# Changing an antibody against a HIRAN domain-containing protein

The target, a HIRAN domain-containing protein from Actinomycetota: MRVVKVAGVSFRLDALQDDAFAPGHRLALVPEPDNEHDPNAIAIWDEDRRVQAGYVPAETARGLDADAWQAVSLLEFHEDGRRAGLRVLLAPRTAWIGTPRT

The starting antibody Fv, with its heavy chain (HC) and light chain (LC) each numbered sequentially: VH: QVQLVQSGAEVKKPGASVKVSCKASGYTFTSSTIHWVRQAPGQGLEWMGYIIPLFDLKSYHQNFKDRVTMTRDTSISTAYMELSRLRSDDTAVYYCARTESFLTTDKVMDIWGQGTTVTVSS VL: DIVMSQSPSSLSASVGDRVTITCKSSQSIYFSHLKKNLLAWYQQKPGKSPKLLIYWASTLESGVPDRFSGSGSGTDFTLTISSLQPEDFATYYCQQSRYWPTFGQGTKLEIK

A model of the two together, with the target as the first chain:
Amino acid sequence: MRVVKVAGVSFRLDALQDDAFAPGHRLALVPEPDNEHDPNAIAIWDEDRRVQAGYVPAETARGLDADAWQAVSLLEFHEDGRRAGLRVLLAPRTAWIGTPRT
Amino acid sequence: QVQLVQSGAEVKKPGASVKVSCKASGYTFTSSTIHWVRQAPGQGLEWMGYIIPLFDLKSYHQNFKDRVTMTRDTSISTAYMELSRLRSDDTAVYYCARTESFLTTDKVMDIWGQGTTVTVSS
Amino acid sequence: DIVMSQSPSSLSASVGDRVTITCKSSQSIYFSHLKKNLLAWYQQKPGKSPKLLIYWASTLESGVPDRFSGSGSGTDFTLTISSLQPEDFATYYCQQSRYWPTFGQGTKLEIK
Repeated sequence: MRVVKVAGVSFRLDALQDDAFAPGHRLALVPEPDNEHDPNAIAIWDEDRRVQAGYVPAETARGLDADAWQAVSLLEFHEDGRRAGLRVLLAPRTAWIGTPRT
Repeated sequence: QVQLVQSGAEVKKPGASVKVSCKASGYTFTSSTIHWVRQAPGQGLEWMGYIIPLFDLKSYHQNFKDRVTMTRDTSISTAYMELSRLRSDDTAVYYCARTESFLTTDKVMDIWGQGTTVTVSS
Repeated sequence: DIVMSQSPSSLSASVGDRVTITCKSSQSIYFSHLKKNLLAWYQQKPGKSPKLLIYWASTLESGVPDRFSGSGSGTDFTLTISSLQPEDFATYYCQQSRYWPTFGQGTKLEIK
């Protein structure tokens, strides 16, 4: 398990306000092998891949198999009444991640 | 029995710091979120911030971000709140409160500590 | 911050009365991914810590008497006590958690 700060959020602040990024929500890890700047880039999207929050930090993305890992939003930072940053839990897909309220 | 037990009352001078402890028992401390909420005499509740003890992750309300430090010791299931550069209007009861899981979106506070009275006077 | 405004600030009532306390948020606290309004109600007696009564606007916390009920959606919420008991005289707070938690200013319920 690892906790990362989502990179590149400052370019996506309007998208970042989507409720799908609130703590406790599952997120999608989407590899970008055709990315001109970094073929190891892994984008972080909402679970349904409607909006992008940002990227897995490059140093973490280089060693990460997106198909073997899952992502969950853990903590958000606010500035001026708006979500300005996310911390995301990265865990193996085999790891149990429960929700206490059903 | 699930409970949060806080340290005893404090009397401080303006400009000092105070560190309040909050010991959890009866549940898995690292599965939860711990909030700090204060209440000035005769006033309402004011949220200060929270910590996720498992990862030592904190989020502070902007009114406190330059004066508050939230920490924890997972080996003794204890959270701490330190408030620096105290003023007379920091006189309040300080509560710790739990949200049952750090994975929930709703920040419902289902268990509260008994409160710690901090008095700041010259 | 989302401002939570309670009404009334205080009220007097007798044992057996039905009372209604309102809470209004400065913006919607409906959370579409949970399909819930992220609104909680707390009771606080003098010298005691707050006690959770209701969450998700209308769901009773375990162990809370069913004379307490919550209703409302979006920005307008109500706590109702259907038949006051002596132990219900306290201050009541609403709290939203769609964003950073904020509390209403409180409603003091006193014996008439």

All structures and binding outcomes here are a model's predictions, not laboratory measurements.

1. HC F55W/K58R is predicted to be deleterious relative to the starting design, our first parent. In CDR-H2, F55 rests against the target's hydrophobic V3, L74 and L89, while K58 only grazes target L75 and F77. Tryptophan may be too bulky, but the candidate has no reliable pose, and either change could be responsible.

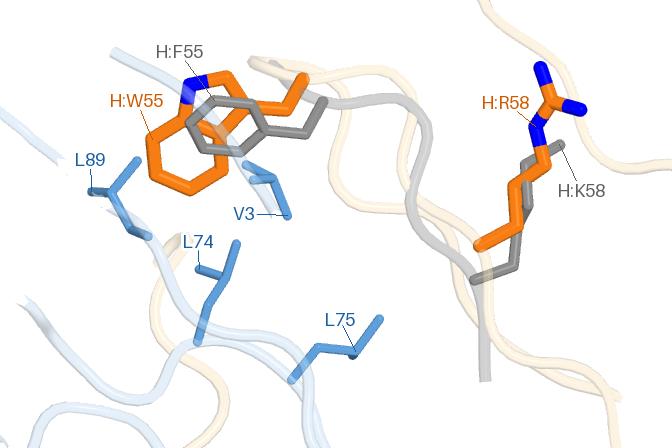
HC F55W/K58R near target V3, L74, L75 and L89, with old side chains gray, new ones orange and target residues blue. In every panel, a dashed line is a polar contact in that particular model; the text counts only contacts that most of the models share.

2. HC L103S is expected to give a weaker binder. The parent's leucine, in CDR-H3, lies against target I97. The model cannot place this candidate confidently, but a small polar serine would plausibly give up that hydrophobic contact.

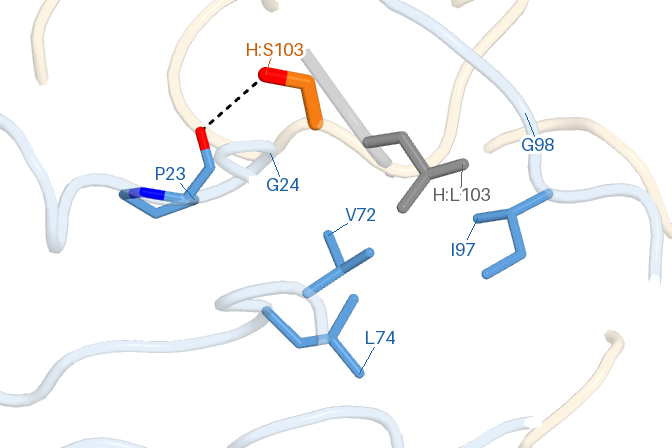
HC L103S with target V72, L74 and I97.

3. HC L103R is less likely to bind, by the model. Its pose is uncertain too. Arginine has the length serine lacks, so the two results suggest that leucine's nonpolar character matters beside target I97.

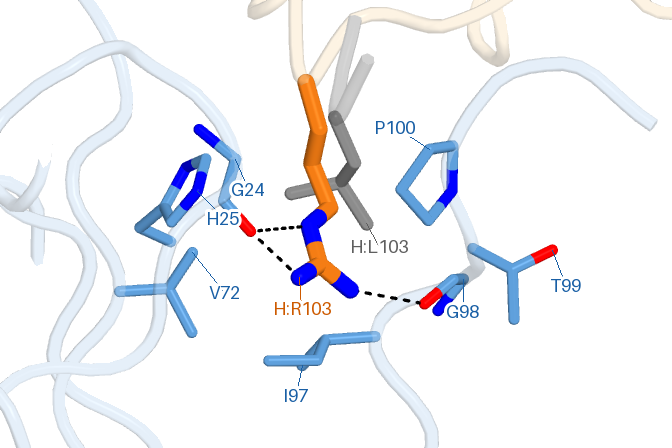
HC L103R with target V72, I97 and P100.

4. HC K107M with LC F31H is predicted to be deleterious. HC K107 in CDR-H3 only brushes target P23, whereas LC F31 in CDR-L1 meets target D19, A22 and H25. The LC change alters the more engaged residue, but without a dependable structure or separate tests, the cause stays open.

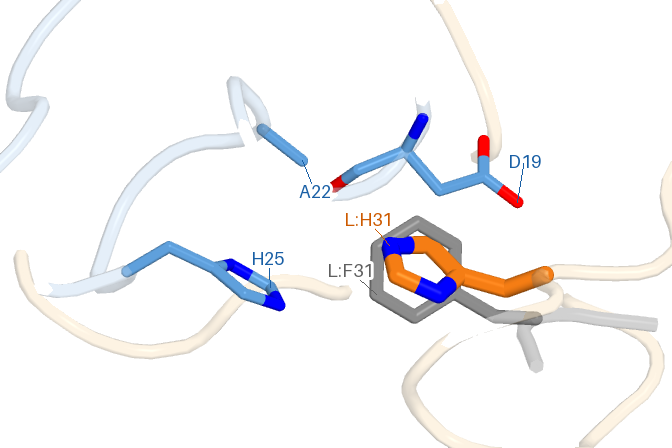
LC F31H beside target D19, A22 and H25.

5. Pairing HC Y50R with LC F31V yields a weaker predicted binder. Both changes remove aromatic rings from the interface: HC Y50 in CDR-H2 leans on target L75, and LC F31 on the patch around target H25. A charge beside leucine could be costly, though the new contacts are unresolved.

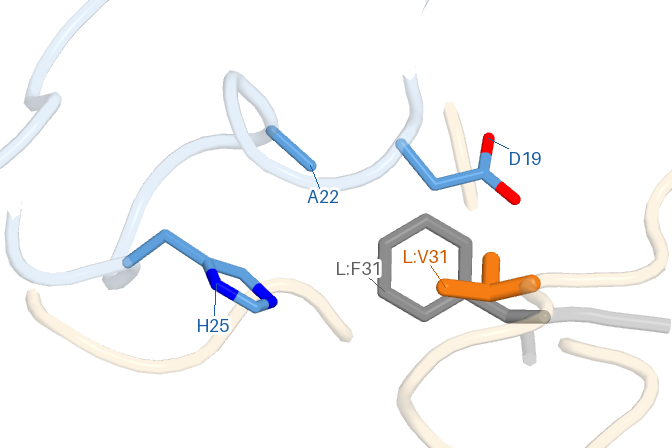
LC F31V beside target D19, A22 and H25.

6. The model rates HC I52W/L57Y less likely to bind. In the parent's CDR-H2, I52 touches target L74 and L75, and L57 touches target L74 and R87. Two large rings might crowd this area, but there is no trustworthy pose to check.

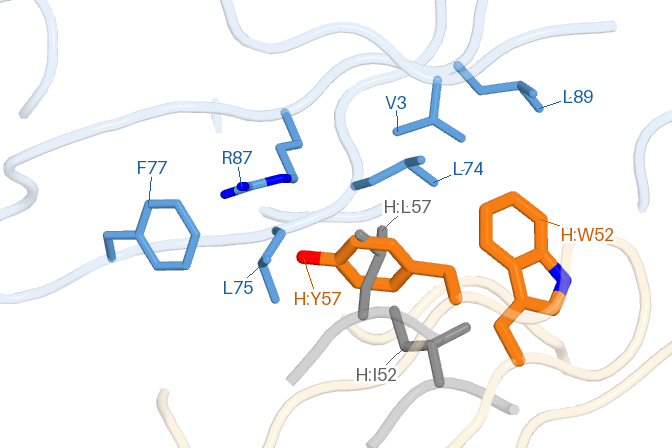
HC I52W/L57Y near target L74, L75, F77 and R87.

7. HC L54R/E100D is predicted to be deleterious. Neither L54 in CDR-H2 nor E100 in CDR-H3 holds a steady contact with the target, and the candidate's placement is uncertain. The contacts do not explain this result.

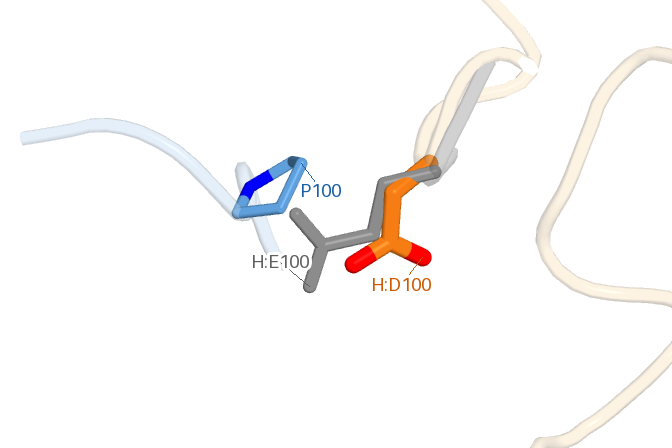
HC E100D near target P100, with the candidate overlaid on the parent's pose.

8. With HC F55Y, binding is expected to weaken. Tyrosine adds just a hydroxyl to the ring that meets target V3, L74 and L89. No clear pose emerges, but this greasy patch may dislike extra size or polarity, which would also fit the earlier tryptophan candidate.

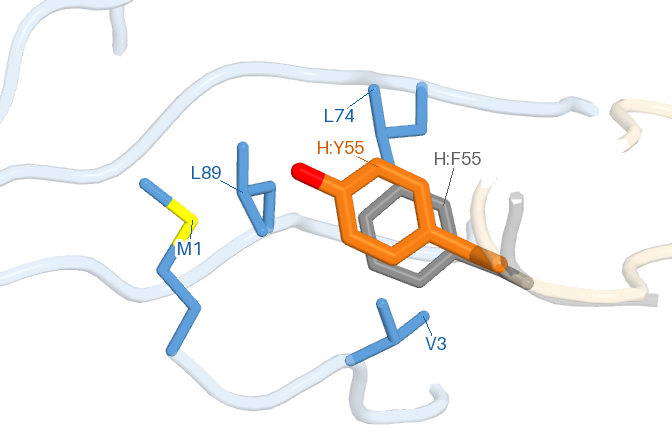
HC F55Y among target M1, V3, L74 and L89.

9. LC F31K makes binding less likely, by the model. Lysine might seem a natural partner for target D19, but it sacrifices the ring that also touches target A22 and H25. The candidate cannot be placed reliably, and a nearby opposite charge is apparently not enough.

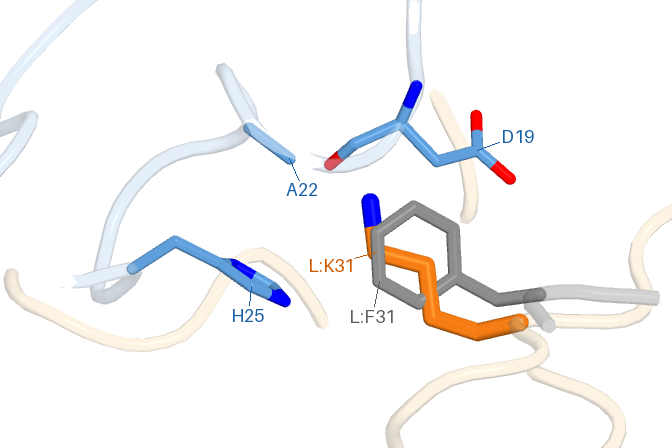
LC F31K near target D19, A22 and H25, overlaid on the parent's pose.

10. HC K58R/F102L is expected to be a weaker binder. F102 in CDR-H3 presses against target L74, and leucine may cover it less well. However, the geometry is unresolved, and the peripheral K58R is never tested alone, so neither change can take the blame.

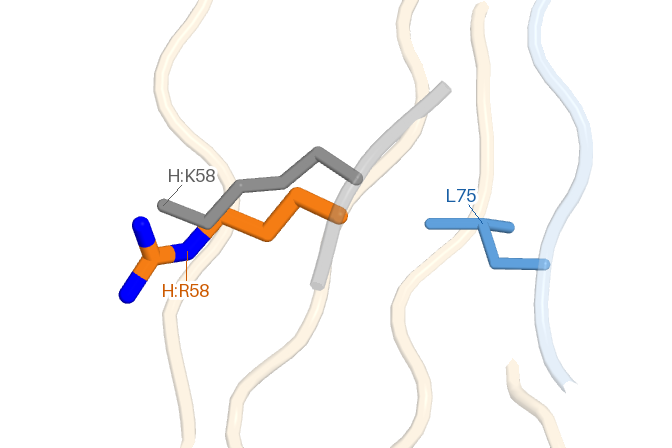
HC K58R beside target L75.

11. LC F31N is predicted to be beneficial, and this candidate becomes the parent. Asparagine stays against target D19 but gives up the ring's contacts with target A22 and H25. Elsewhere, HC T105 gains packing against target H25, and HC L57 loses target R87. A compact, neutral amide may suit this partly polar spot better than phenylalanine or lysine. Histidine and valine came with other changes, so they say less.

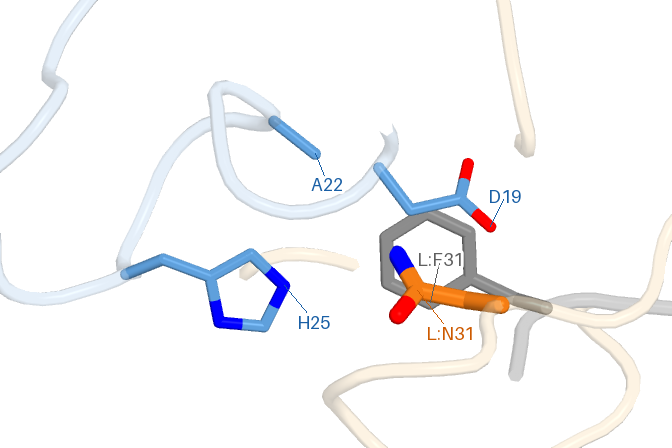
LC F31N beside target D19, A22 and H25.

12. HC K58Q with LC H33Y gives a stronger predicted binder, and both changes carry forward. Glutamine skims target L75 and F77 just as lysine did. In CDR-L1, tyrosine keeps histidine's contact with target H25 but loses target A20. HC L57 regains target R87, while HC T104 leaves target P100. These exchanges do not clearly explain the gain or single out either change.

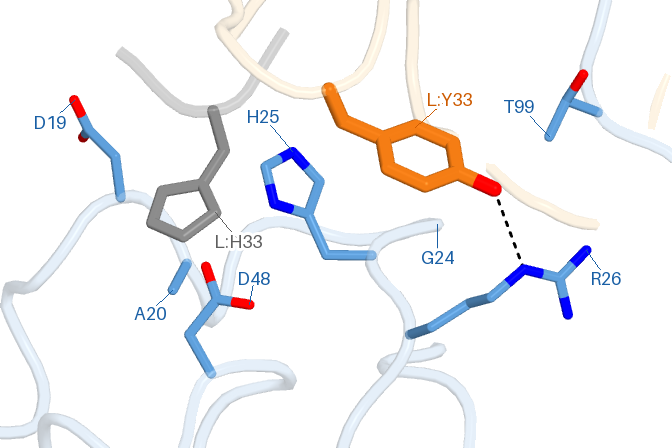
LC H33Y near target D19, A20 and H25.

13. HC T105V/V108A is predicted to be strongly deleterious, so the parent stays. In CDR-H3, T105 hydrogen-bonds to the backbone of target P23 and touches target P100. Valine, similar in size but lacking the hydroxyl, sits against target G24 and H25 instead. HC position 108 hardly reaches target R101 either way, and LC Y33 picks up target D19. The lost hydrogen bond is the likeliest cause, although V108A could also unsettle the loop.

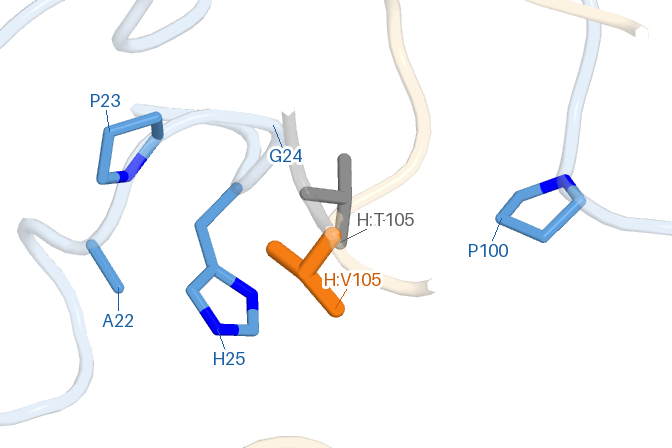
HC T105V with target P23, G24, H25 and P100.

14. HC I52S with LC Y33T is far less likely to bind, by the model, and is dropped. Serine loses isoleucine's hold on target L74 and L75, although HC L103 now reaches that same L74. Threonine still touches target H25, as tyrosine did. Lost hydrophobic packing is a plausible cause, but removing the LC ring may contribute.

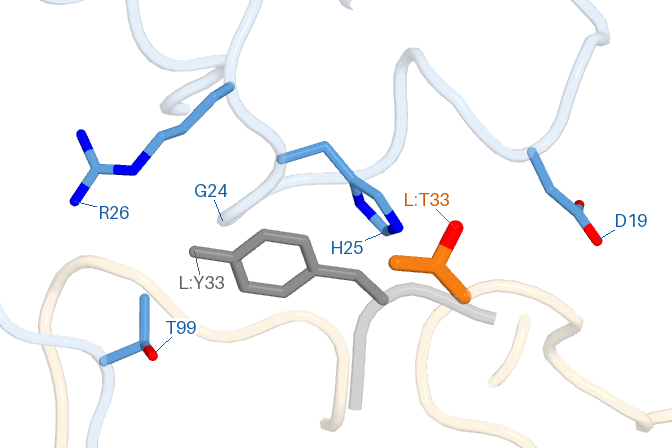
LC Y33T near target D19, G24 and H25.

15. LC L34Y/Y99F is expected to be a stronger binder, and both changes are kept. In CDR-L1, L34 has no stable contact, whereas tyrosine reaches target H25. In CDR-L3, Y99 only grazes target E76 and R83, whereas phenylalanine settles against R83. New hydrogen bonds join the HC Y60 backbone to target H78 and LC Y33 to target D46, and LC Y33 also meets target D19. Aromatic rings pack well against histidine and arginine, so either change could help.

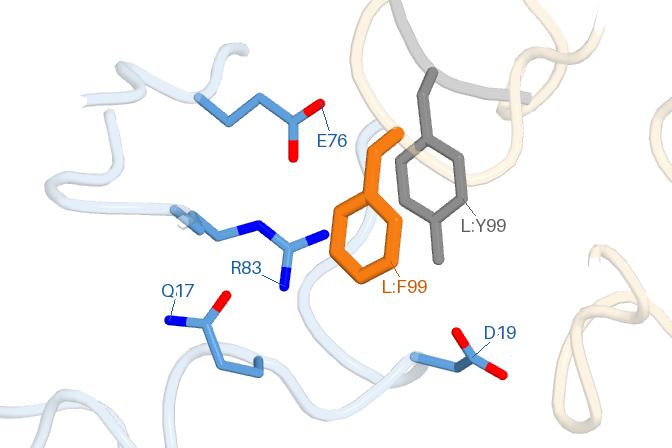
LC Y99F near target Q17, D19, E76 and R83.

The best design overall carries HC K58Q and LC F31N/H33Y/L34Y/Y99F. It is predicted to be a far stronger binder than the starting antibody, with moderate confidence in its modelled interface.

Its sequence: VH: QVQLVQSGAEVKKPGASVKVSCKASGYTFTSSTIHWVRQAPGQGLEWMGYIIPLFDLQSYHQNFKDRVTMTRDTSISTAYMELSRLRSDDTAVYYCARTESFLTTDKVMDIWGQGTTVTVSS VL: DIVMSQSPSSLSASVGDRVTITCKSSQSIYNSYYKKNLLAWYQQKPGKSPKLLIYWASTLESGVPDRFSGSGSGTDFTLTISSLQPEDFATYYCQQSRFWPTFGQGTKLEIK

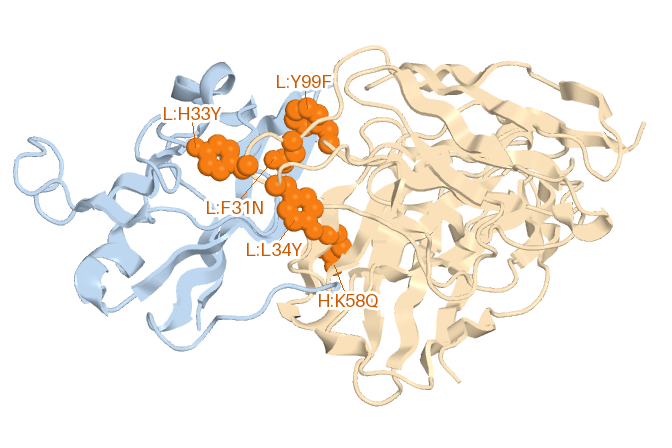
The final complex, with the target pale blue, the binder pale orange and side chains that differ from the start as orange spheres.

On the HC, the predictions favor hydrophobic side chains over the target's V3, L74, L75 and L89, supplied by HC Y50, I52, F55 and F102. They also appear to favor a hydrogen-bond donor at HC 105, where threonine meets the backbone of target P23.

On the LC, they favor a small amide at position 31, which in the final model touches target D19 and hydrogen-bonds to target H25. Aromatic rings at LC 33 and 34 flank that histidine, and LC F99 meets target R83, though each arrived in a paired change. LC R98 forms a salt bridge with target D19, LC Y55 and W56 lie against target R101, and LC W100 covers target H78, G81 and R82. These four binder positions were never varied.

The predictions argue against tyrosine at HC 55, serine or arginine at HC 103, and lysine at LC 31. The largest predicted losses come from paired changes, and suggest keeping both the hydrophobic bulk of HC I52 and the hydroxyl of HC T105.